# Tuning a minibinder against a bacterial CGGC domain protein

The target is a bacterial CGGC domain-containing protein, or possibly one domain of it: MKIAILVREETMQRCTGRGCLNAFFQRKDAFERYEEDVQLVTFSHAGGDIDHKIETMIKNGVDVVHLSSCMRGKAANYETLAKRLGEHFDVIGYTHGSEEGKGQKTINIKKKL

The starting design is an 88-residue minibinder: DIEKFIIENAKAFGEPVVYKKGNIINMGFMTKVKSDKELKEIQRKTVDKVKSLGYIDIKMKALPFAYNEKDGSSRYLILLQFRERKSN

In silico complex, binder last:
């Protein structure tokens, strides 16, 4: 299984990936759903040319896209982006921390056929 | 020791993330480079350092993260996995 993580564009300048990677490596929080053999193949921000990023993720065989917990908390386009990604991928709307969240509610989408 | 090498020699952006389970070590760090040549050299030096410390089964990826038009730099997430040799 191949997964992607998209972080909030506004954090891209200072993002080190720490929270998402800790959760991913430990198979913790949103990543407890995966076996040991899952591959992280995309780690990027959600801004810029999202159509091109979607095309690239399709070509790379991405099955599931995670939207970072910081996007759920602060990104105005969180729901719109999740719905758009859900046209091509399963979407899990968080990475680290609780699924319930504190800002926007977590959006999880099964891919449309 | 590998973390210190990464901070000092791999143009790291922040501290590496490290997780060990059994004899398998996973690491991730962001690196900031201005060319593909720099990226490849960082990857080579990092693999060489991990080998020099006696680790085996080394796997590495570089995932593009962002491009900064102001300074022409690119950031990549380097993902590493390697194994300890069995202790004596």
């Amino acid at each position: 299984m191949k997964i992607a993580i998209l972080v909030r564009e506004e954090t891209m300048q200072r993002c080190t990936g720490r929270g998402c990677l800790n959760a991913f490596f430990q198979r913790k929080d949103a990543f407890e759903r995966y076996e040991e053999d899952v591959q992280l193949v995309t780690f990027s921000h959600a801004g810029g040319d999202i159509d091109h990023k979607i095309e690239t993720m399709i070509k790379n065989g991405v099955d599931v896209v995670h939207l970072s917990s910081c996007m759920r908390g602060k990104a105005a386009n969180y729901e719109t982006l999740a719905k758009r990604l859900g046209e091509h991928f399963d979407v899990i709307g968080y990475t680290h921390g609780s699924e319930e969240g504190k800002g926007q509610k977590t959006i999880n989408i099964k891919k449309k056929l | 020791d590998i973390e210190k090498f990464i901070i000092e020699n791999a143009k790291a952006f922040g501290e590496p993330v490290v997780y060990k389970k059994g004899n398998i070590i996973n690491m991730g760090f962001m690196t900031k480079v201005k060319s593909d040549k720099e990226l490849k050299e960082i990857q080579r030096k990092t693999v060489d350092k991990v080998k020099s410390l006696g680790y085996i089964d080394i796997k590495m990826k570089a995932l593009p993260f962002a491009y900064n038009e102001k300074d022409g730099s690119s950031r990549y997430l380097i993902l590493l996995q390697f194994r300890e040799r069995k202790s004596n």

The site combines a target loop running from Q13 to G17, a helical stretch bearing R18, L21, N22 and F25, and the mostly extended segment from L40 to H45. The binder meets it mainly with its four strands. Every structure and binding outcome here is computed, and nothing has been measured. Each round mutates the current lead, initially the starting design.

## Round 1: K21R/A66S

Binder K21, on strand 1, forms a salt bridge with target E36, while A66 on strand 3 grazes target M12 and H45. The double mutant is predicted to bind about as well as the start, which remains the lead. Arginine gives up the bridge and only brushes target Q26 and R27; serine sits as alanine did. The bridge seems dispensable.

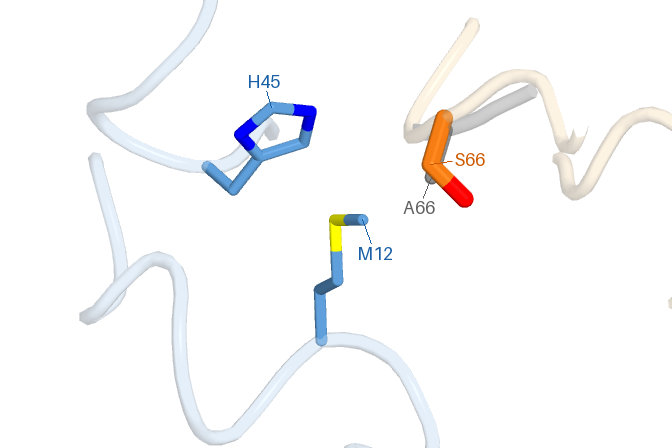
A66S beside target M12 and H45, with the old side chain gray, the new one orange and target residues blue. In every panel, a dashed line is a polar contact in that particular model; a bond that most other predictions lack is treated as absent in the text.

## Round 2: A66S

This time binder A66, at the fringe of target M12 and H45, changes alone. The prediction hardly moves. Serine makes the same glancing contacts, so its small hydroxyl apparently fits without finding a useful partner.

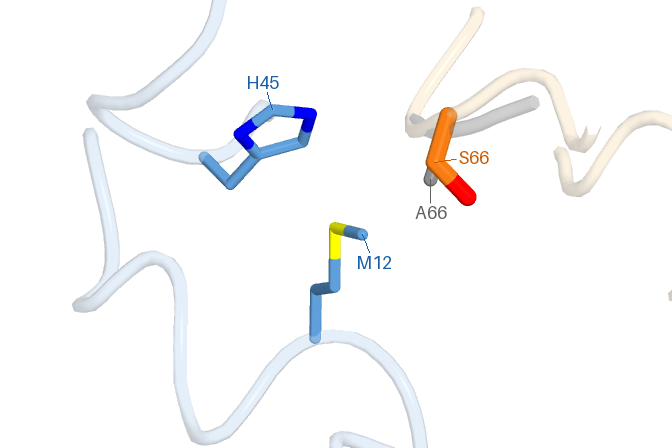
A66S with target M12 and H45.

## Round 3: L63I/L77W

Binder L63 on strand 3 lies against target L40, V41 and T42, and L77 on strand 4 covers target L21 and F43. This pair comes out behind in the prediction. Isoleucine shifts to target T42 and F43. Tryptophan keeps the leucine's partners, reaches target G17 and R18, and hydrogen-bonds to the T16 backbone. Some contacts appear elsewhere, but binder M30 loses target F43 and binder F13 loses target Q13 and R14. The bulky indole may displace its neighbors, or isoleucine may fit poorly; this round cannot separate the two.

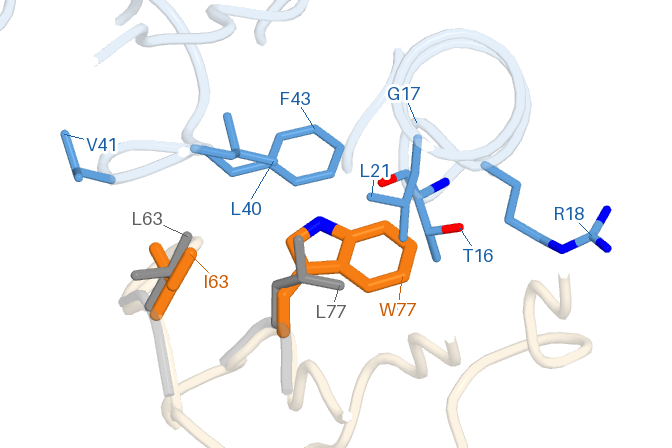
L77W and L63I among target T16, R18, L21, L40 and F43.

## Round 4: F65E

Binder F65, on strand 3, nestles among target V7, M12, C15, F43 and S44, and its backbone hydrogen-bonds to S44. The mutant is expected to be a far weaker binder. Glutamate holds on to only target M12 and F43, and the backbone bond is gone. A carboxylate probably both underfills this largely hydrophobic pocket and pays heavily for leaving water.

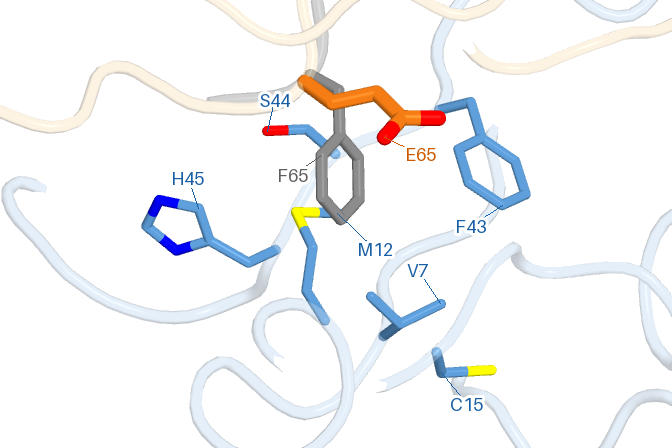
F65E amid target V7, M12, C15, F43, S44 and H45.

## Round 5: K61Q

Binder K61 on strand 3 donates a hydrogen bond to the target L40 backbone. With glutamine, predicted binding is essentially level with the current lead. The new side chain merely skims target Q39 and L40, suggesting that the lysine's bond is worth little, as is common where water can compete.

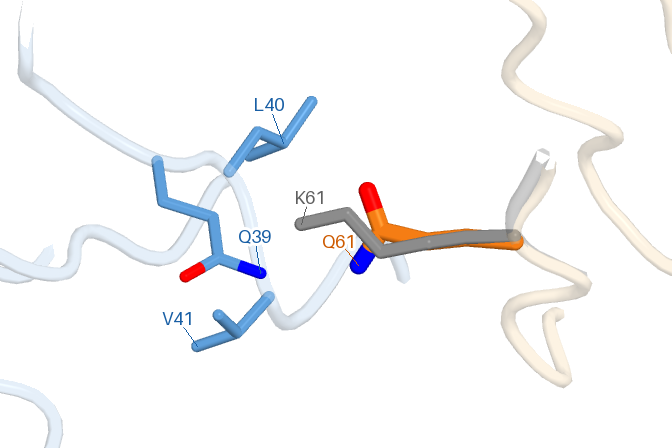
K61Q near target Q39, L40 and V41.

## Round 6: Y67H

Binder Y67 shares strand 3 with F65 but has no lasting contact with the target. The prediction shows no real difference. Histidine does not engage the target either, so the choice of ring presumably matters little.

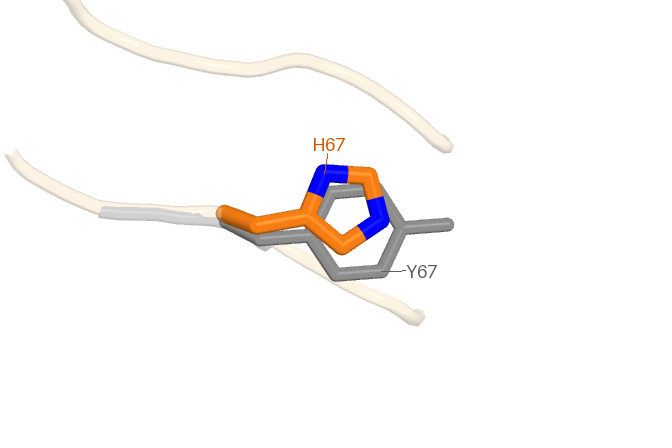
Y67H, with no target residue close enough to draw.

## Round 7: F13E/N26G

Binder F13 in helix 1 rests on target Q13, R14 and C15, and N26 on strand 2 touches target F25. The variant roughly ties with the current lead in the prediction. Glutamate just grazes target T16, glycine touches nothing, and binder L79 loses target F25. Meanwhile binder E15, A66 and N68 pick up target R18, M12 and Q13, respectively. Those gains may offset the losses, or the lost contacts may have contributed little.

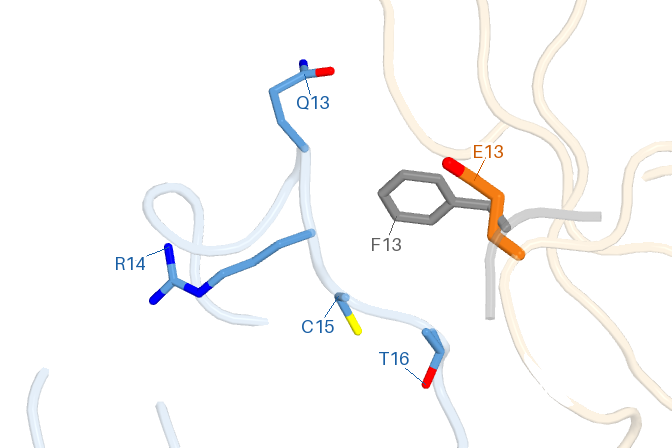
F13E beside target Q13, R14, C15 and T16.

## Round 8: V17I

Binder V17 on strand 1 sits against target R18, L21, N22 and F25. Isoleucine is expected to bind neither better nor worse. It keeps the same partners, and binder E15 gains a backbone hydrogen bond to target R18. Both side chains are hydrophobic and β-branched, and the site seems to accept the extra carbon without rewarding it.

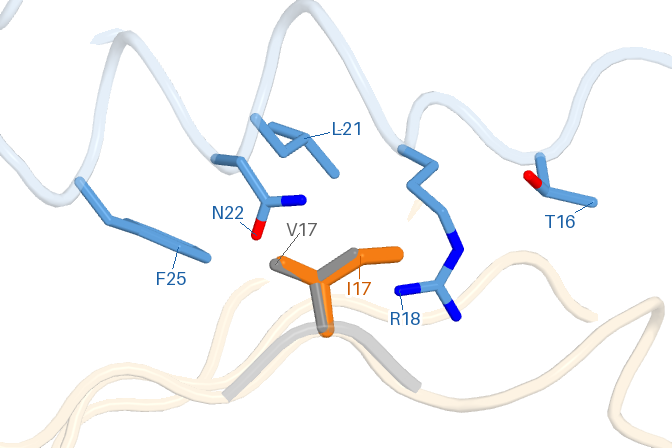
V17I against target R18, L21, N22 and F25.

## Round 9: K4E

Binder K4, in helix 1, makes no steady contact with the target. Reversing its charge leaves predicted binding about where it was. Glutamate is equally uninvolved, probably too far from the interface for its charge to count.

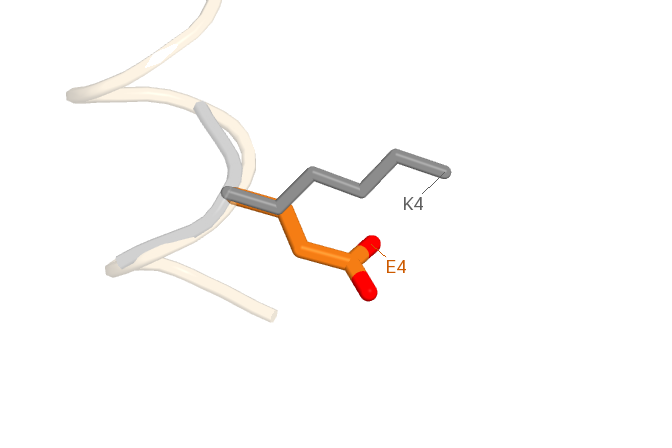
K4E, with no target residue within drawing range.

## Round 10: A10L

Binder A10 also lies in helix 1 without a persistent target contact. The mutant comes out ahead in the prediction and becomes the current lead. Leucine does not reach the target itself, but binder A66 now packs against target M12 and binder R75 hydrogen-bonds to the target C15 backbone, while binder F13 lets go of target Q13 and R14. The effect looks indirect: a larger hydrophobic side chain may reseat the helix and adjust how the sheet meets the target loop.

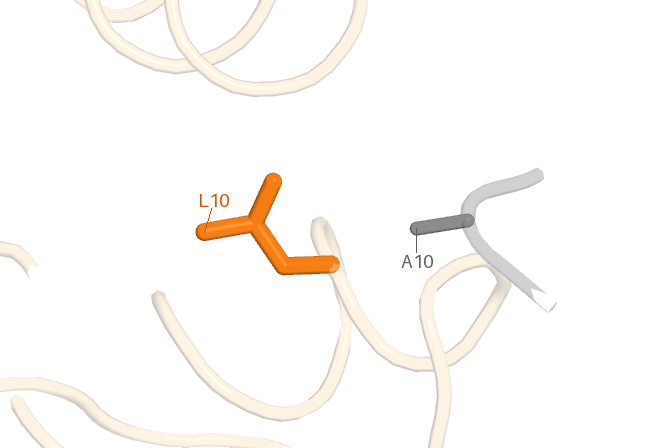
A10L, with the old binder laid onto the new pose and no target residue near enough to draw.

## Round 11: N26T

Binder N26 leans on the ring of target F25 from strand 2. With threonine there, the design is expected to be a weaker binder than the current lead. Threonine still touches target F25 and normally suits a strand, so the contacts leave the drop unexplained.

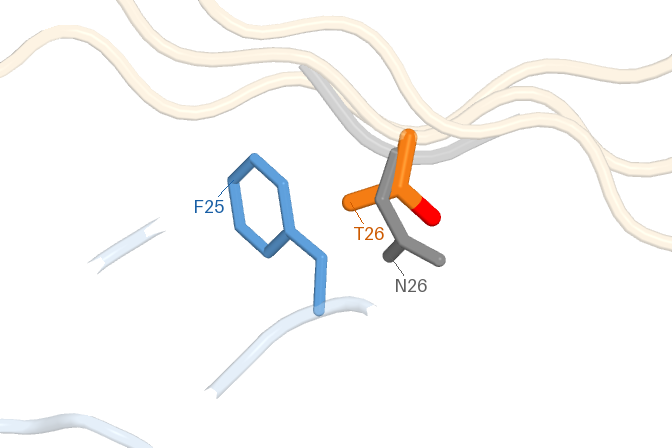
N26T next to target F25.

## Round 12: F65M/A66V

Binder F65 occupies the pocket around target V7, M12, C15 and F43, and neighboring A66 now rests on target M12. The pair falls far behind in the prediction. Methionine keeps target M12, F43 and the backbone bond to S44 but misses V7 and C15, and valine only brushes target H45. Binder E15 also loses its salt bridge to target R18, and binder R75 its bond to target C15. A flexible chain may be a poor substitute for the broad ring, though valine could share the blame.

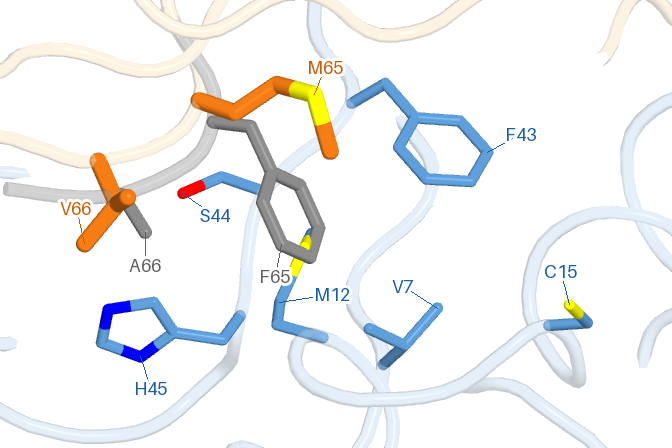
F65M and A66V with target V7, M12, C15, F43, S44 and H45.

## Round 13: I2T/P16V

Binder I2 in helix 1 has no steady target contact, and P16, in the loop before strand 1, just grazes target R18. This design is expected to be a stronger binder, and it takes over as the current lead. Neither new residue engages the target more than its predecessor, although binder R75 gains packing against target R14. Replacing proline frees a backbone NH and could relax the loop, but the contacts say little, and neither mutation can be credited alone.

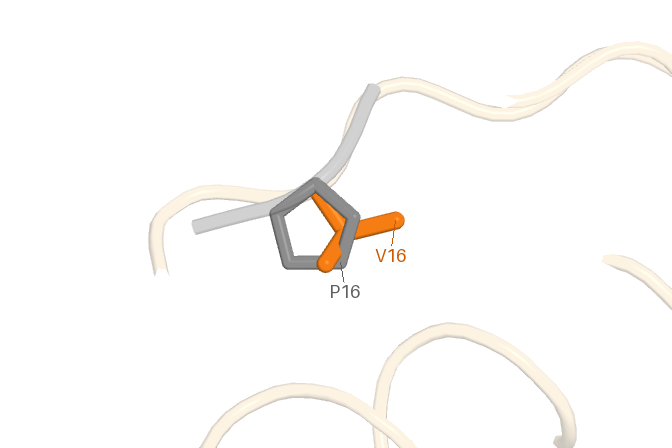
P16V, with no target residue close enough to show.

## Round 14: K61T/A66D

On strand 3, binder K61 bonds to the target L40 backbone and A66 sits on target M12. The prediction puts this combination behind the current lead. Threonine makes no lasting contact, and aspartate trades target M12 for H45. Binder F65 likewise gains target H45 and loses C15, while binder N68 and R75 each lose an interaction with target Q13. Since K61Q gave up its bond at no evident cost, a charge beside the pocket is the likelier culprit, though it is not tested alone.

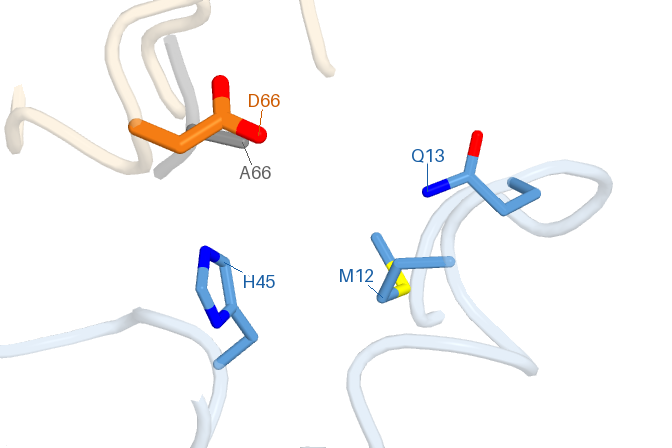
A66D near target M12, Q13 and H45.

## Round 15: E15D

Binder E15, in the loop after helix 1, lies against target T16 and R18 and forms a salt bridge with the arginine. Shortening it makes no appreciable difference to predicted binding. Aspartate packs only against T16 but preserves the bridge, and binder V16 adds a backbone bond to target R18. Either acid seems able to reach this flexible partner.

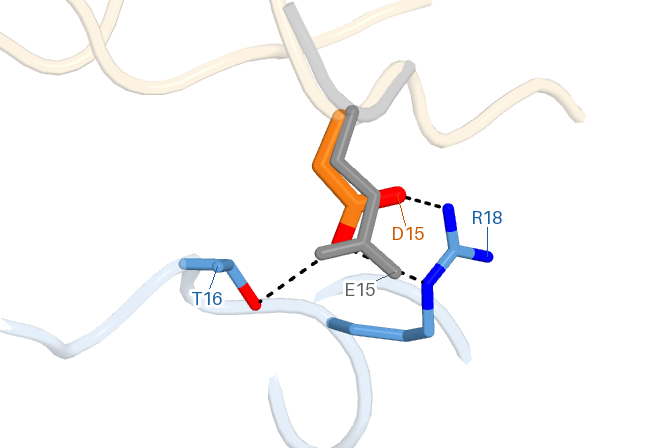
E15D with target T16 and R18.

## Round 16: Y19F/N26D

Binder Y19 on strand 1 covers target F25 and Q26, and binder N26 also touches F25. The variant is expected to be a comparable binder. Both replacements keep their partners, suggesting that the tyrosine hydroxyl is unnecessary and that aspartate can stand in for asparagine.

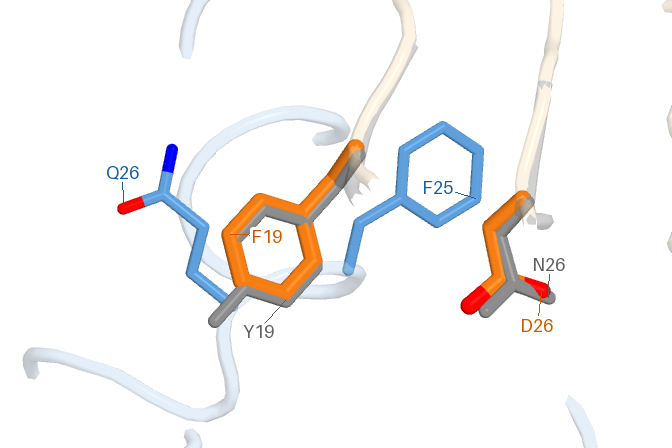
Y19F and N26D against target F25 and Q26.

## Round 17: N26D

Now binder N26, beside target F25, is mutated by itself. The result is on a par with the current lead in the prediction. Aspartate maintains the contact with nearly the same shape, so a negative charge appears tolerable here.

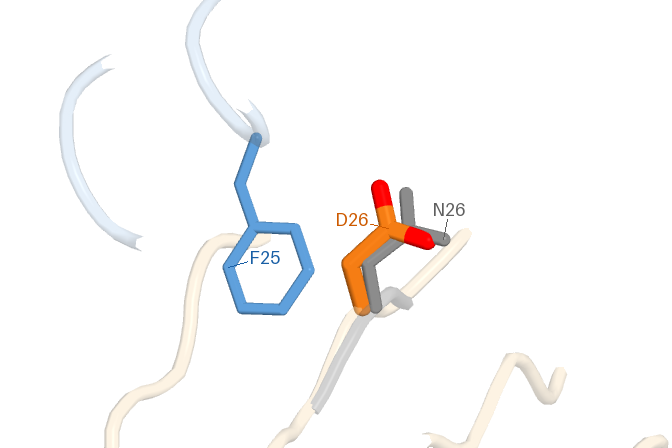
N26D beside target F25.

## Round 18: E15D/N26D

These mutations combine at binder E15, which pairs with target R18, and binder N26, which touches target F25. Predicted binding is effectively unchanged, and the current lead stays. Both interactions persist, and hydrogen bonds appear from binder D15 to target T16 and from the binder V16 backbone to target R18. They may simply replace bonds to water.

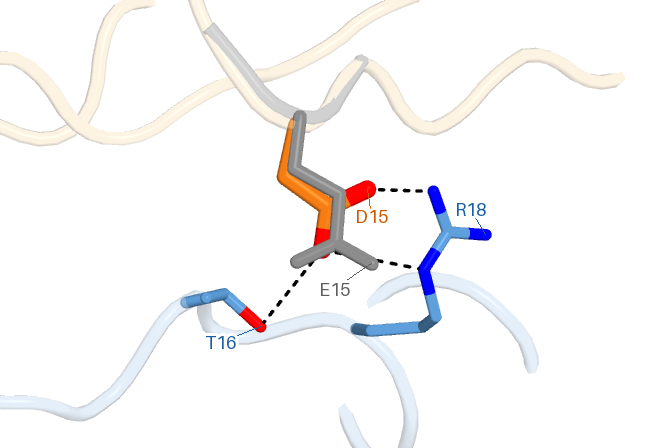
E15D alongside target T16 and R18.

## Round 19: F65N

Binder F65 spans target V7, M12, C15, F43 and S44. Asparagine in its place comes out far behind in the prediction. It keeps the backbone bond to target S44 and adds a hydrogen bond to the F43 backbone, but the ring's packing disappears. Binder N68 and R75 also lose packing on target Q13 and R14, respectively. Polar bonds apparently cannot make up for an emptied hydrophobic pocket.

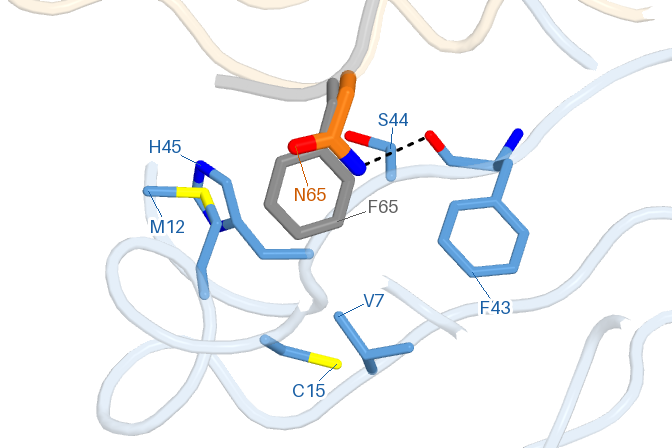
F65N among target V7, M12, C15, F43, S44 and H45.

## What this target wants

The best design carries A10L from round 10 and I2T/P16V from round 13. It is expected to be a far stronger binder than the start, with a confidently modelled interface: DTEKFIIENLKAFGEVVVYKKGNIINMGFMTKVKSDKELKEIQRKTVDKVKSLGYIDIKMKALPFAYNEKDGSSRYLILLQFRERKSN

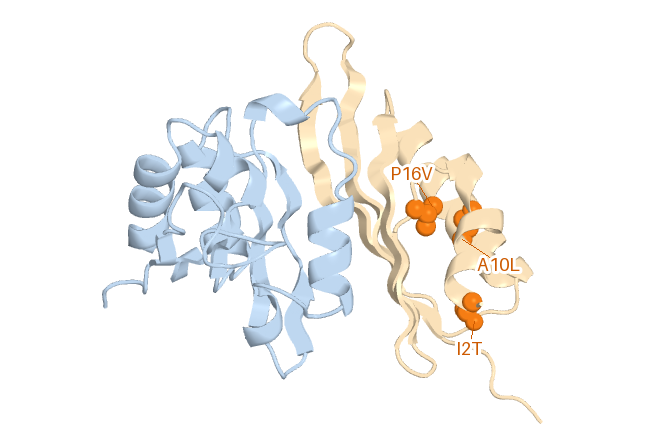
The final complex, with the target pale blue, the binder pale orange and side chains that differ from the start as orange spheres.

Above all, the predictions favor phenylalanine at binder position 65, filling the pocket of target V7, M12, C15 and F43 while its backbone bonds to S44. Glutamate, asparagine and methionine (the last paired with A66V) all fare far worse. Next door, position 66 seems best kept small and uncharged.

Around this anchor, the preferred models place binder L63 and L77 on the hydrophobic surface of target L21, L40 and F43, with valine or isoleucine at 17 and tyrosine or phenylalanine at 19 against the target helix. An acid at binder 15 pairs with target R18, and binder R75 grips the backbone of target M12, Q13 and C15. R75 is never mutated, nor are binder M30 and L79, which add packing, so their importance is inferred from contacts alone.

The predictions disfavor L63I/L77W, K61T/A66D and threonine at binder 26, where asparagine and aspartate both serve. Extra hydrogen bonds at the rim bring no clear benefit. The predicted gains come instead from mutations in helix 1 and the following loop that scarcely touch the target, which suggests preserving the hydrophobic center and tuning the scaffold that presents it.